# Side-chain swaps in a nanobody against an NRDE family protein

The surface covered by this nanobody (VHH) lies on an NRDE family protein from Gammaproteobacteria, where a β-strand runs near a short helix. The strand carries two arginines and a histidine, the helix carries acidic residues, and leucines and a tryptophan add nonpolar surface.

Target sequence: MCTLSWVYHGNNHYEVYFNRDEQRSRLPALEPQSVLIDGVHCLMPIDPVGGGSWISTNEHGVTVCLLNFYQGMTPNGELTSRGLIIKRLASSCSSQTVDSRLLDMDLSSFAPFTVVSFDTRRTANETVLWTWDGEQLRRSHAFAPIVSAAMHFEEARQYRLKLFNELITTMPDQEVGRLFHQTYDANYPHLSPLMERNDARTVSFTSVVVSSSKQEMNYQSIDNHRNVDFRTSLSCLKNDIVEQGVFK

Starting nanobody: QVQLVESGGGSVQAGGSLRLSCAASGNTDIIFAFGWFRQAPGKEREGVAALVTPRGTTYYADSVKGRFTVSLDNAKNTVYLQMNSLKPEDTALYYCAASTIYRKGKLLPPELYNYWGQGTQVTVSA

Predicted starting complex, target first:
Amino acid sequence: MCTLSWVYHGNNHYEVYFNRDEQRSRLPALEPQSVLIDGVHCLMPIDPVGGGSWISTNEHGVTVCLLNFYQGMTPNGELTSRGLIIKRLASSCSSQTVDSRLLDMDLSSFAPFTVVSFDTRRTANETVLWTWDGEQLRRSHAFAPIVSAAMHFEEARQYRLKLFNELITTMPDQEVGRLFHQTYDANYPHLSPLMERNDARTVSFTSVVVSSSKQEMNYQSIDNHRNVDFRTSLSCLKNDIVEQGVFK
Amino acid sequence: QVQLVESGGGSVQAGGSLRLSCAASGNTDIIFAFGWFRQAPGKEREGVAALVTPRGTTYYADSVKGRFTVSLDNAKNTVYLQMNSLKPEDTALYYCAASTIYRKGKLLPPELYNYWGQGTQVTVSA
Repeated sequence: MCTLSWVYHGNNHYEVYFNRDEQRSRLPALEPQSVLIDGVHCLMPIDPVGGGSWISTNEHGVTVCLLNFYQGMTPNGELTSRGLIIKRLASSCSSQTVDSRLLDMDLSSFAPFTVVSFDTRRTANETVLWTWDGEQLRRSHAFAPIVSAAMHFEEARQYRLKLFNELITTMPDQEVGRLFHQTYDANYPHLSPLMERNDARTVSFTSVVVSSSKQEMNYQSIDNHRNVDFRTSLSCLKNDIVEQGVFK
Repeated sequence: QVQLVESGGGSVQAGGSLRLSCAASGNTDIIFAFGWFRQAPGKEREGVAALVTPRGTTYYADSVKGRFTVSLDNAKNTVYLQMNSLKPEDTALYYCAASTIYRKGKLLPPELYNYWGQGTQVTVSA
């Protein structure tokens, strides 16, 4: 279960926010790594299960996100890790290149997913997503927030949509994403963007800042959101300096 | 939503040519494919040609391959079907359609097209 939101500020500037929810038994992800793919410098956290990712940003100012699409049909047979989709898309020089790469892939071994791309030449109203449902690839317009959930999907989607819309109308634009993704409601912990269940919880919060001159990924590993003890990593492209710390 | 308006139908003698046009308006940036379909009296609607956007990859039914060409003018949001060497068996009501769905390497069946035009008649006399 995951939650994605974003904001475009104009002037080739956008921010992307991602809460990753995982089963408590899953190995922790590696903090963002600088990787070279097809001659393009990329930043992405690494899921040691399968060696892929769920979010990347690159030196062209292109950010790509992947969420599980639980409402699709999982193919029969041995599955290829969906995190490898991010590695195949990460070096794209535009959202148009993301589209053409998806068209060229053999998706038949992948469980269903949603991909969203961001680049500096788009506005919020021009954001497109691609959904692989196990049989067909579909384009749609994307509107924040995007929710991925295996259980209680409609309930979680409605709760998070309502919360996001309230924050848009009551808070400054630059605060909405962080406030939204850090919301924990003790009455509805399973519906909160900062999610908690017995079997799963939000394990990380990632923010990406892209402007004409920089691409920056802030990664916060979440140990226990009730006694918030974050491990923070800041990664920048070109002369990367990776900083790690405990953030409360 | 997407709206599609066909034009360019008419009557022509066998061996002649016609060019159909389909003007698209609305939320066209999510369209993966434009398709041309046709339906002769008493027959089922069949796929004729398709164009994948914005890449421009084209697919044709075997019965029209080499005679028909589908193209897109992005500036006008207009898809065209150039029909050459027309035969009496090409006589049908021709439909423009659009889909948000892609399947590599083949024409989509009509059920997978989300948006349809009203149709334009093509009549080819012997």

Residues are numbered sequentially along each chain, without an antibody numbering scheme. At the start, the binder's CDR1 and CDR3 loops lay along target residues 135–141, while CDR2 reached the helix around L103 and D104. Each variant was made from, and compared with, the best design up to that point, called the working design. All structures and binding effects are computed estimates that only experiments could confirm.

## D29H + L112Q

The pairing of D29H in CDR1 with L112Q in CDR3 was predicted to bind worse. Binder D29 had hydrogen-bonded to target H141 and rested against it, while binder L112 only grazed target Q136. The variant had no reliable placement on the target, so its new contacts were unknown, and neither swap could be singled out.

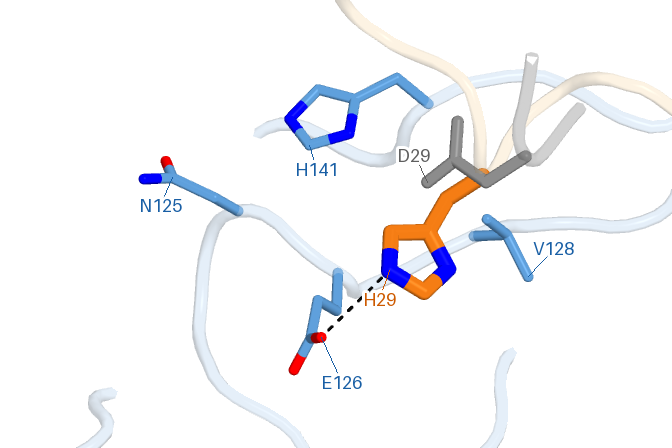
D29H near target E126, V128 and H141, with the old side chain gray, the new one orange and target residues blue. Each close-up shows one of several predicted models, with close polar atoms joined by dashes; the discussion ignores those that don't recur across predictions.

## P54W

In CDR2, P54W was computed to be unfavorable. The proline had made only glancing contact with target Q96, D99 and R139. Tryptophan adds bulk and frees the backbone, but with no dependable model of the complex, the loss in this background went unexplained.

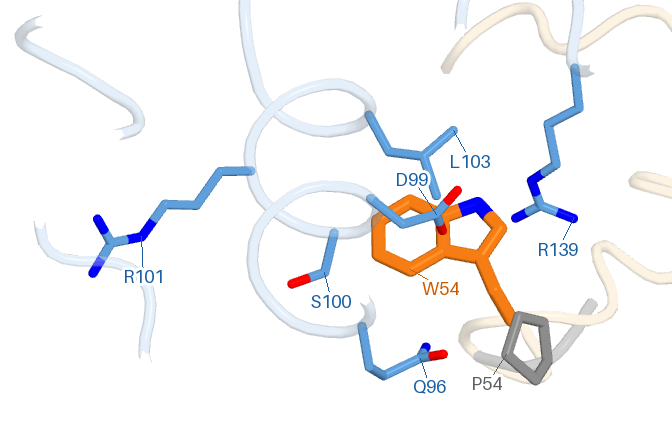
P54W, laid onto the earlier design's pose, near target D99, S100, L103 and R139.

## F32E

F32E was a predicted loss. This CDR1 phenylalanine had nestled against target L103, W130, L137, R138 and R139. Glutamate might seem to suit the arginines, yet no convincing binding mode emerged. It probably could not replace an aromatic ring against the leucines and tryptophan.

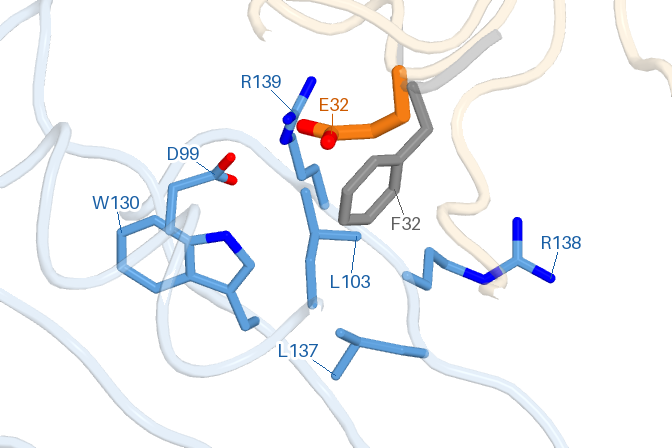
F32E, laid onto the earlier design's pose, among target L103, W130, L137 and R139.

## L112I

The conservative swap L112I was expected to hurt. Isoleucine moves the side-chain branch closer to the backbone, and the variant's position on the target became uncertain. The leucine's faint contact with target Q136 did not explain this.

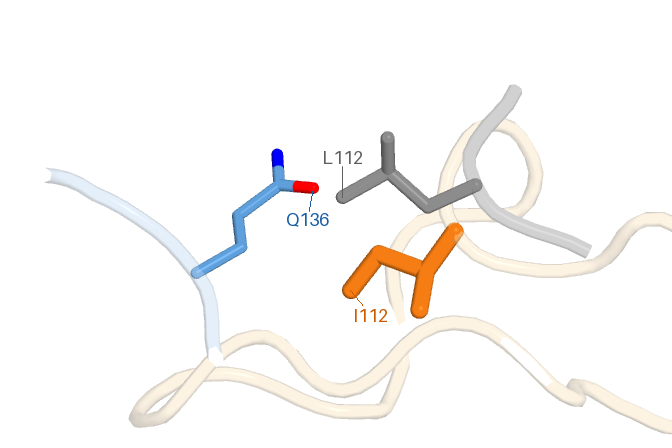
L112I, laid onto the earlier design's pose, beside target Q136.

## I30S + G105N

Combining I30S in CDR1 with G105N in CDR3 gave a poorer predicted binder, with no well-defined interface. The isoleucine had lain across target R139, S140 and H141, whereas the glycine had no lasting target contact. Either lost packing or reduced loop freedom could have contributed.

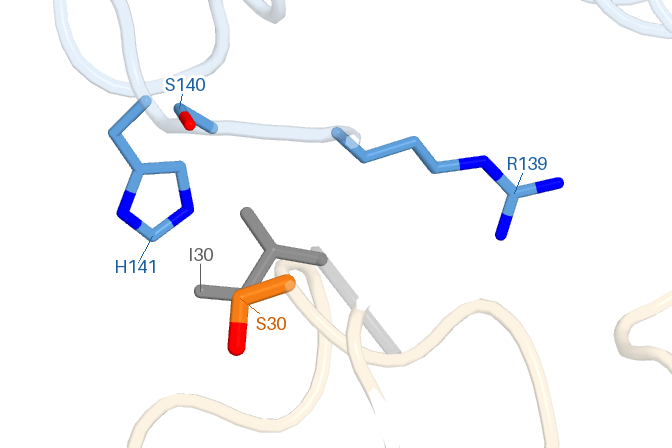
I30S, laid onto the earlier design's pose, beside target R139, S140 and H141.

## K104N

K104N in CDR3 was computed to be unfavorable. The binder's lysine had only brushed target D104, and the variant could not be placed reliably. Asparagine is shorter and neutral, so it may have given up a loose attraction to that acidic residue.

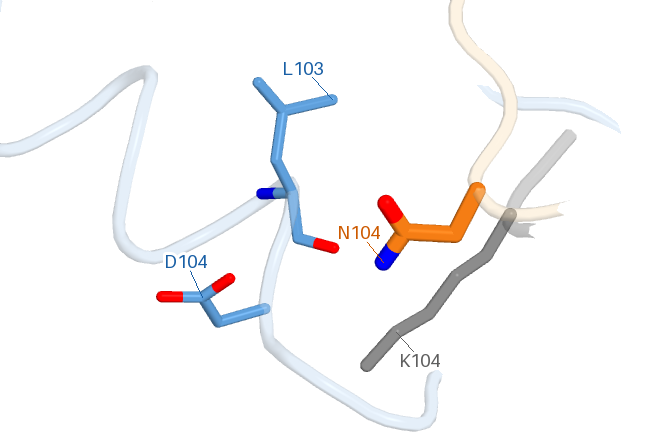
K104N, laid onto the earlier design's pose, near target L103 and D104.

## F32Q + I101S

Together, F32Q and I101S were predicted to bind worse, leaving the binding mode unresolved. They removed the binder's ring from the patch around target W130 and the CDR3 isoleucine from target Q136 and R138. Both replaced nonpolar packing with polar groups, but their effects could not be separated.

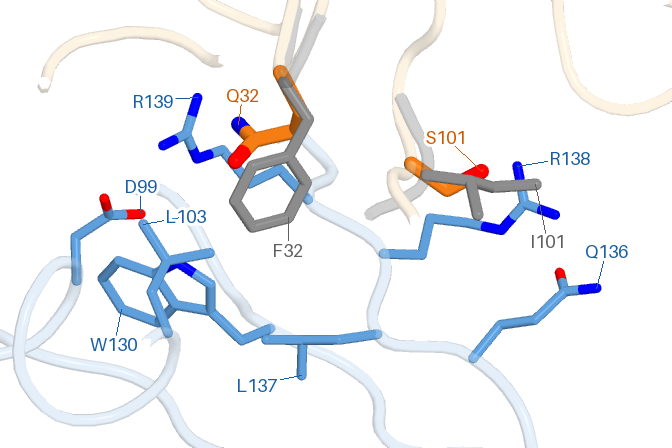
F32Q + I101S, laid onto the earlier design's pose, near target L103, W130, Q136 and R138.

## I30S

On its own, I30S was a predicted loss, again without a trustworthy interface. The earlier double swap therefore had not needed G105N to do harm. Serine probably offered too little nonpolar surface to cover target R139 through H141.

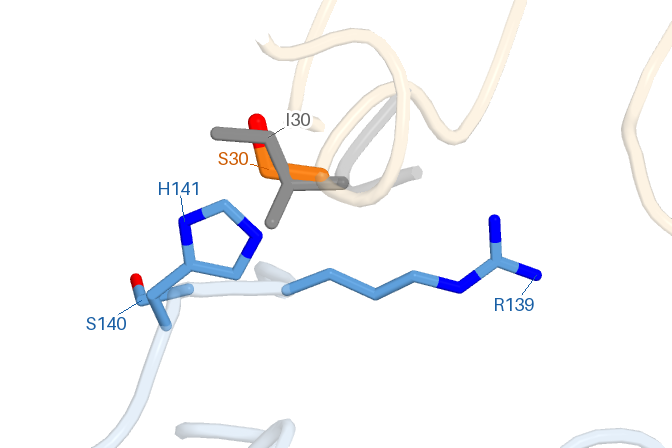
The single swap I30S, laid onto the earlier design's pose, with target R139, S140 and H141.

## Y102W

Y102W in CDR3 was expected to hurt. The tyrosine had leaned on target L103 while its backbone hydrogen-bonded to that of target L137. Tryptophan kept the aromatic character, but its placement was uncertain, suggesting that side-chain shape mattered here.

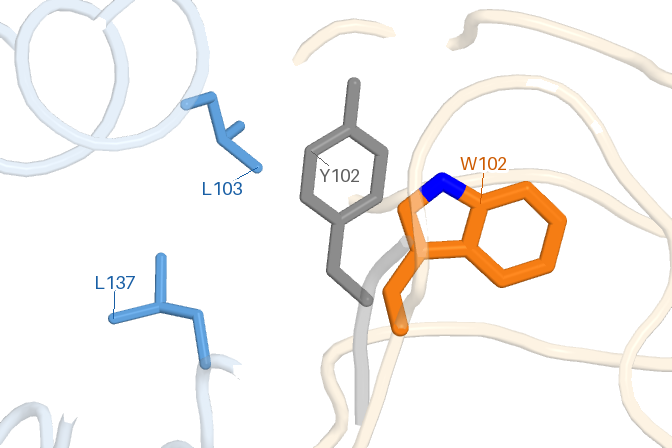
Y102W beside target L103 and L137.

## I30N

I30N produced a poorer predicted binder with no settled orientation. Asparagine is closer than serine to isoleucine in size, but is also polar. The two results pointed to a need for hydrophobic contact along target R139, S140 and H141.

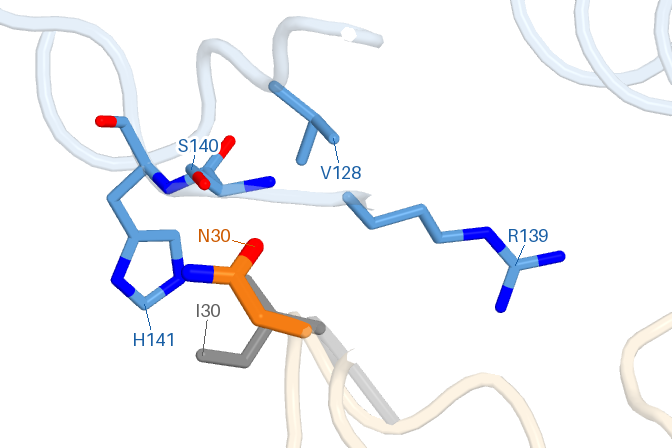
I30N, laid onto the earlier design's pose, near target V128, R139, S140 and H141.

## Y102M + K104Q

The CDR3 pair Y102M + K104Q was computed to be unfavorable. Flexible methionine replaced the ring that had met target L103, and glutamine removed the positive charge near target D104. No dependable interface was obtained, and either swap could have been responsible.

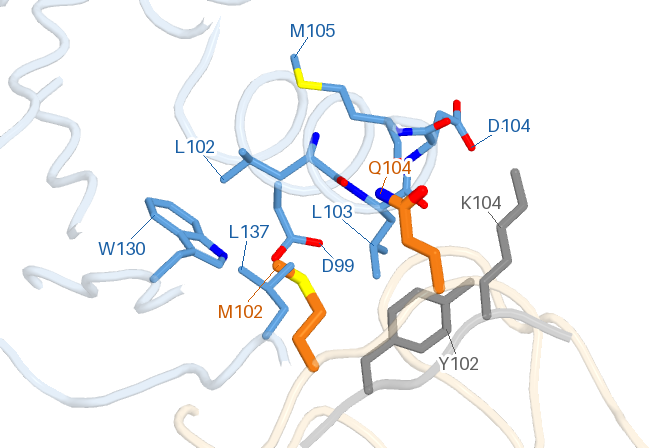
Y102M + K104Q, laid onto the earlier design's pose, near target L103, D104 and L137.

## D29N

D29N was predicted to bind worse. Asparagine resembles aspartate in shape and can still form hydrogen bonds, yet the model gave no assurance that contact with target H141 survived. As with histidine earlier, the negative charge was gone, which may have mattered on this basic strand.

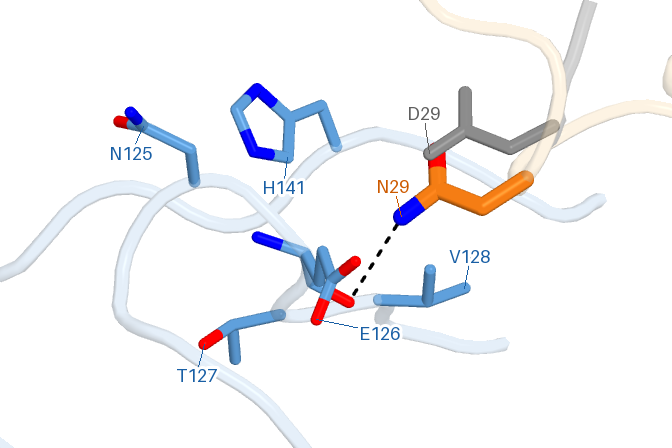
D29N near target E126, V128 and H141.

## V52M + T53W

In CDR2, V52M + T53W was a predicted loss. The valine had skimmed target L103, and the threonine had hydrogen-bonded to target R139 through both backbone and side chain. The larger replacements may have crowded the interface, but no reliable structure showed this. The starting nanobody remained the working design.

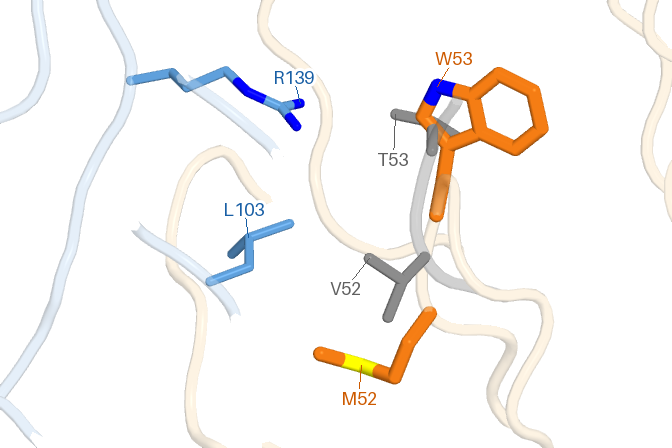
V52M + T53W near target L103 and R139.

## T100P

T100P in CDR3 was a predicted gain and became the working design. The threonine had hydrogen-bonded to target R138, and proline packed against that residue instead. The backbone hydrogen bond with target R139 survived, which proline can manage through its carbonyl despite lacking an amide hydrogen. Its ring may have steadied the loop against the strand. Elsewhere, binder P54 came to rest on target D99, while binder R55 lost its packing against target L103.

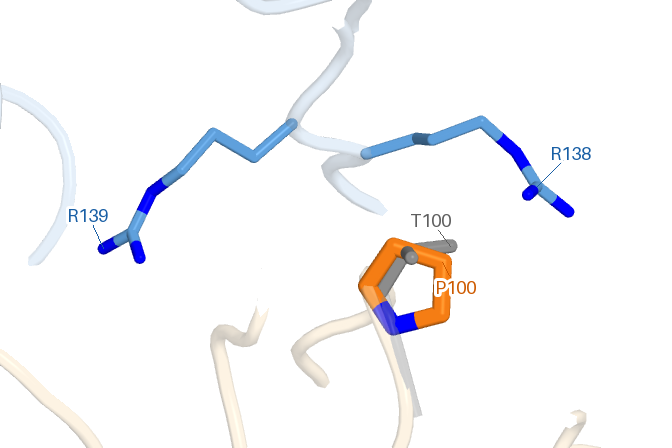
T100P beside target R138 and R139.

## F32Y

Added to the T100P design, F32Y was expected to help and was carried forward. Phenylalanine had offered only packing. Tyrosine still lay against target L103 and R139, gave up packing on W130, L137 and R138, and now touched D99 and hydrogen-bonded to both D99 and W130. Unlike glutamate or glutamine, it supplied a polar group while keeping the ring, which probably explained the difference.

Binder I30 also gained a backbone hydrogen bond to target R139, and binder N114 a hydrogen bond to target R138. In exchange, binder T53 lost its bonds to target R139, and binder P54 left target D99.

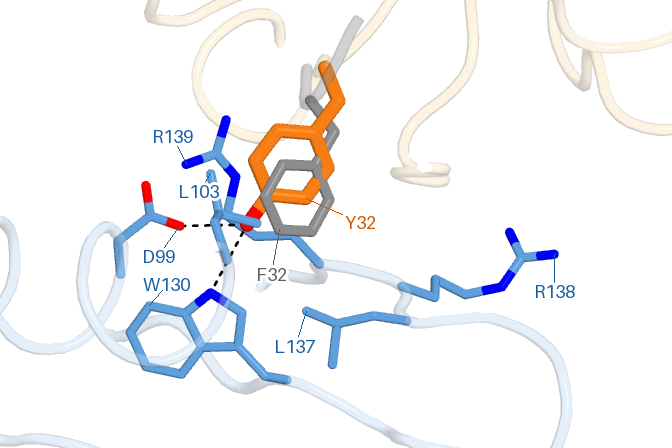
F32Y among target D99, L103, W130, L137, R138 and R139.

## P54W + I101V

With T100P and F32Y in place, P54W + I101V gave a better predicted binder, and both swaps were kept. The proline had by now been resting on target L103, and tryptophan extended that contact to target S100. Valine, smaller than isoleucine but still nonpolar, preserved the packing on target Q136 and R138. Binder R103 also regained contact with target Q136.

P54W alone had been a predicted loss in the starting nanobody. The earlier swaps may have prepared a place for it, or I101V may have supplied the gain; no variant distinguished these possibilities.

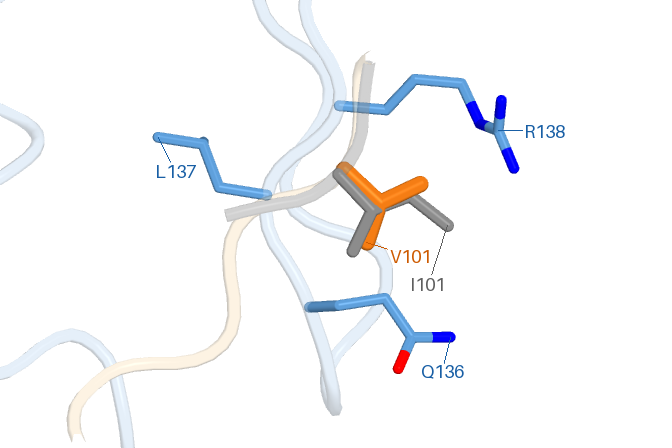
I101V beside target Q136, L137 and R138.

## F32Y + P54W + T100P + I101V

The best design overall carried these four swaps. It was predicted to bind far better than the starting nanobody, and its interface was modelled with confidence.

Final nanobody: QVQLVESGGGSVQAGGSLRLSCAASGNTDIIYAFGWFRQAPGKEREGVAALVTWRGTTYYADSVKGRFTVSLDNAKNTVYLQMNSLKPEDTALYYCAASPVYRKGKLLPPELYNYWGQGTQVTVSA

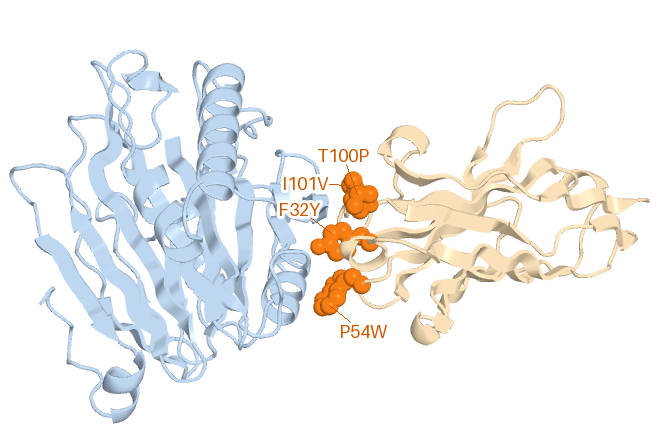
The final complex, with the target pale blue, the binder pale orange and side chains that differ from the start shown as orange spheres.

## What the target asks of a binder

The predictions favored backbone hydrogen bonds to the target strand at L137 and R139, supported by close-fitting side chains. On the binder, that meant isoleucine at 30, proline at 100, a branched nonpolar residue at 101 and tyrosine at 102. Position 32 favored an aromatic ring against target L103, preferably tyrosine, whose hydroxyl could reach target D99 and W130.

Around this core, the preferred design kept binder D29 beside target H141, and binder R55 and K104 beside target D104. Tryptophan at binder position 54 covered the target helix, but was favored only alongside the other retained swaps.

The predictions argued against polar replacements for binder I30, loss of the ring at 32, neutralizing D29 or K104, and enlarging 52 and 53 together. Even the modest swaps Y102W and L112I were computed to be unfavorable, so neither chemical similarity nor a faint contact made a position safe to change.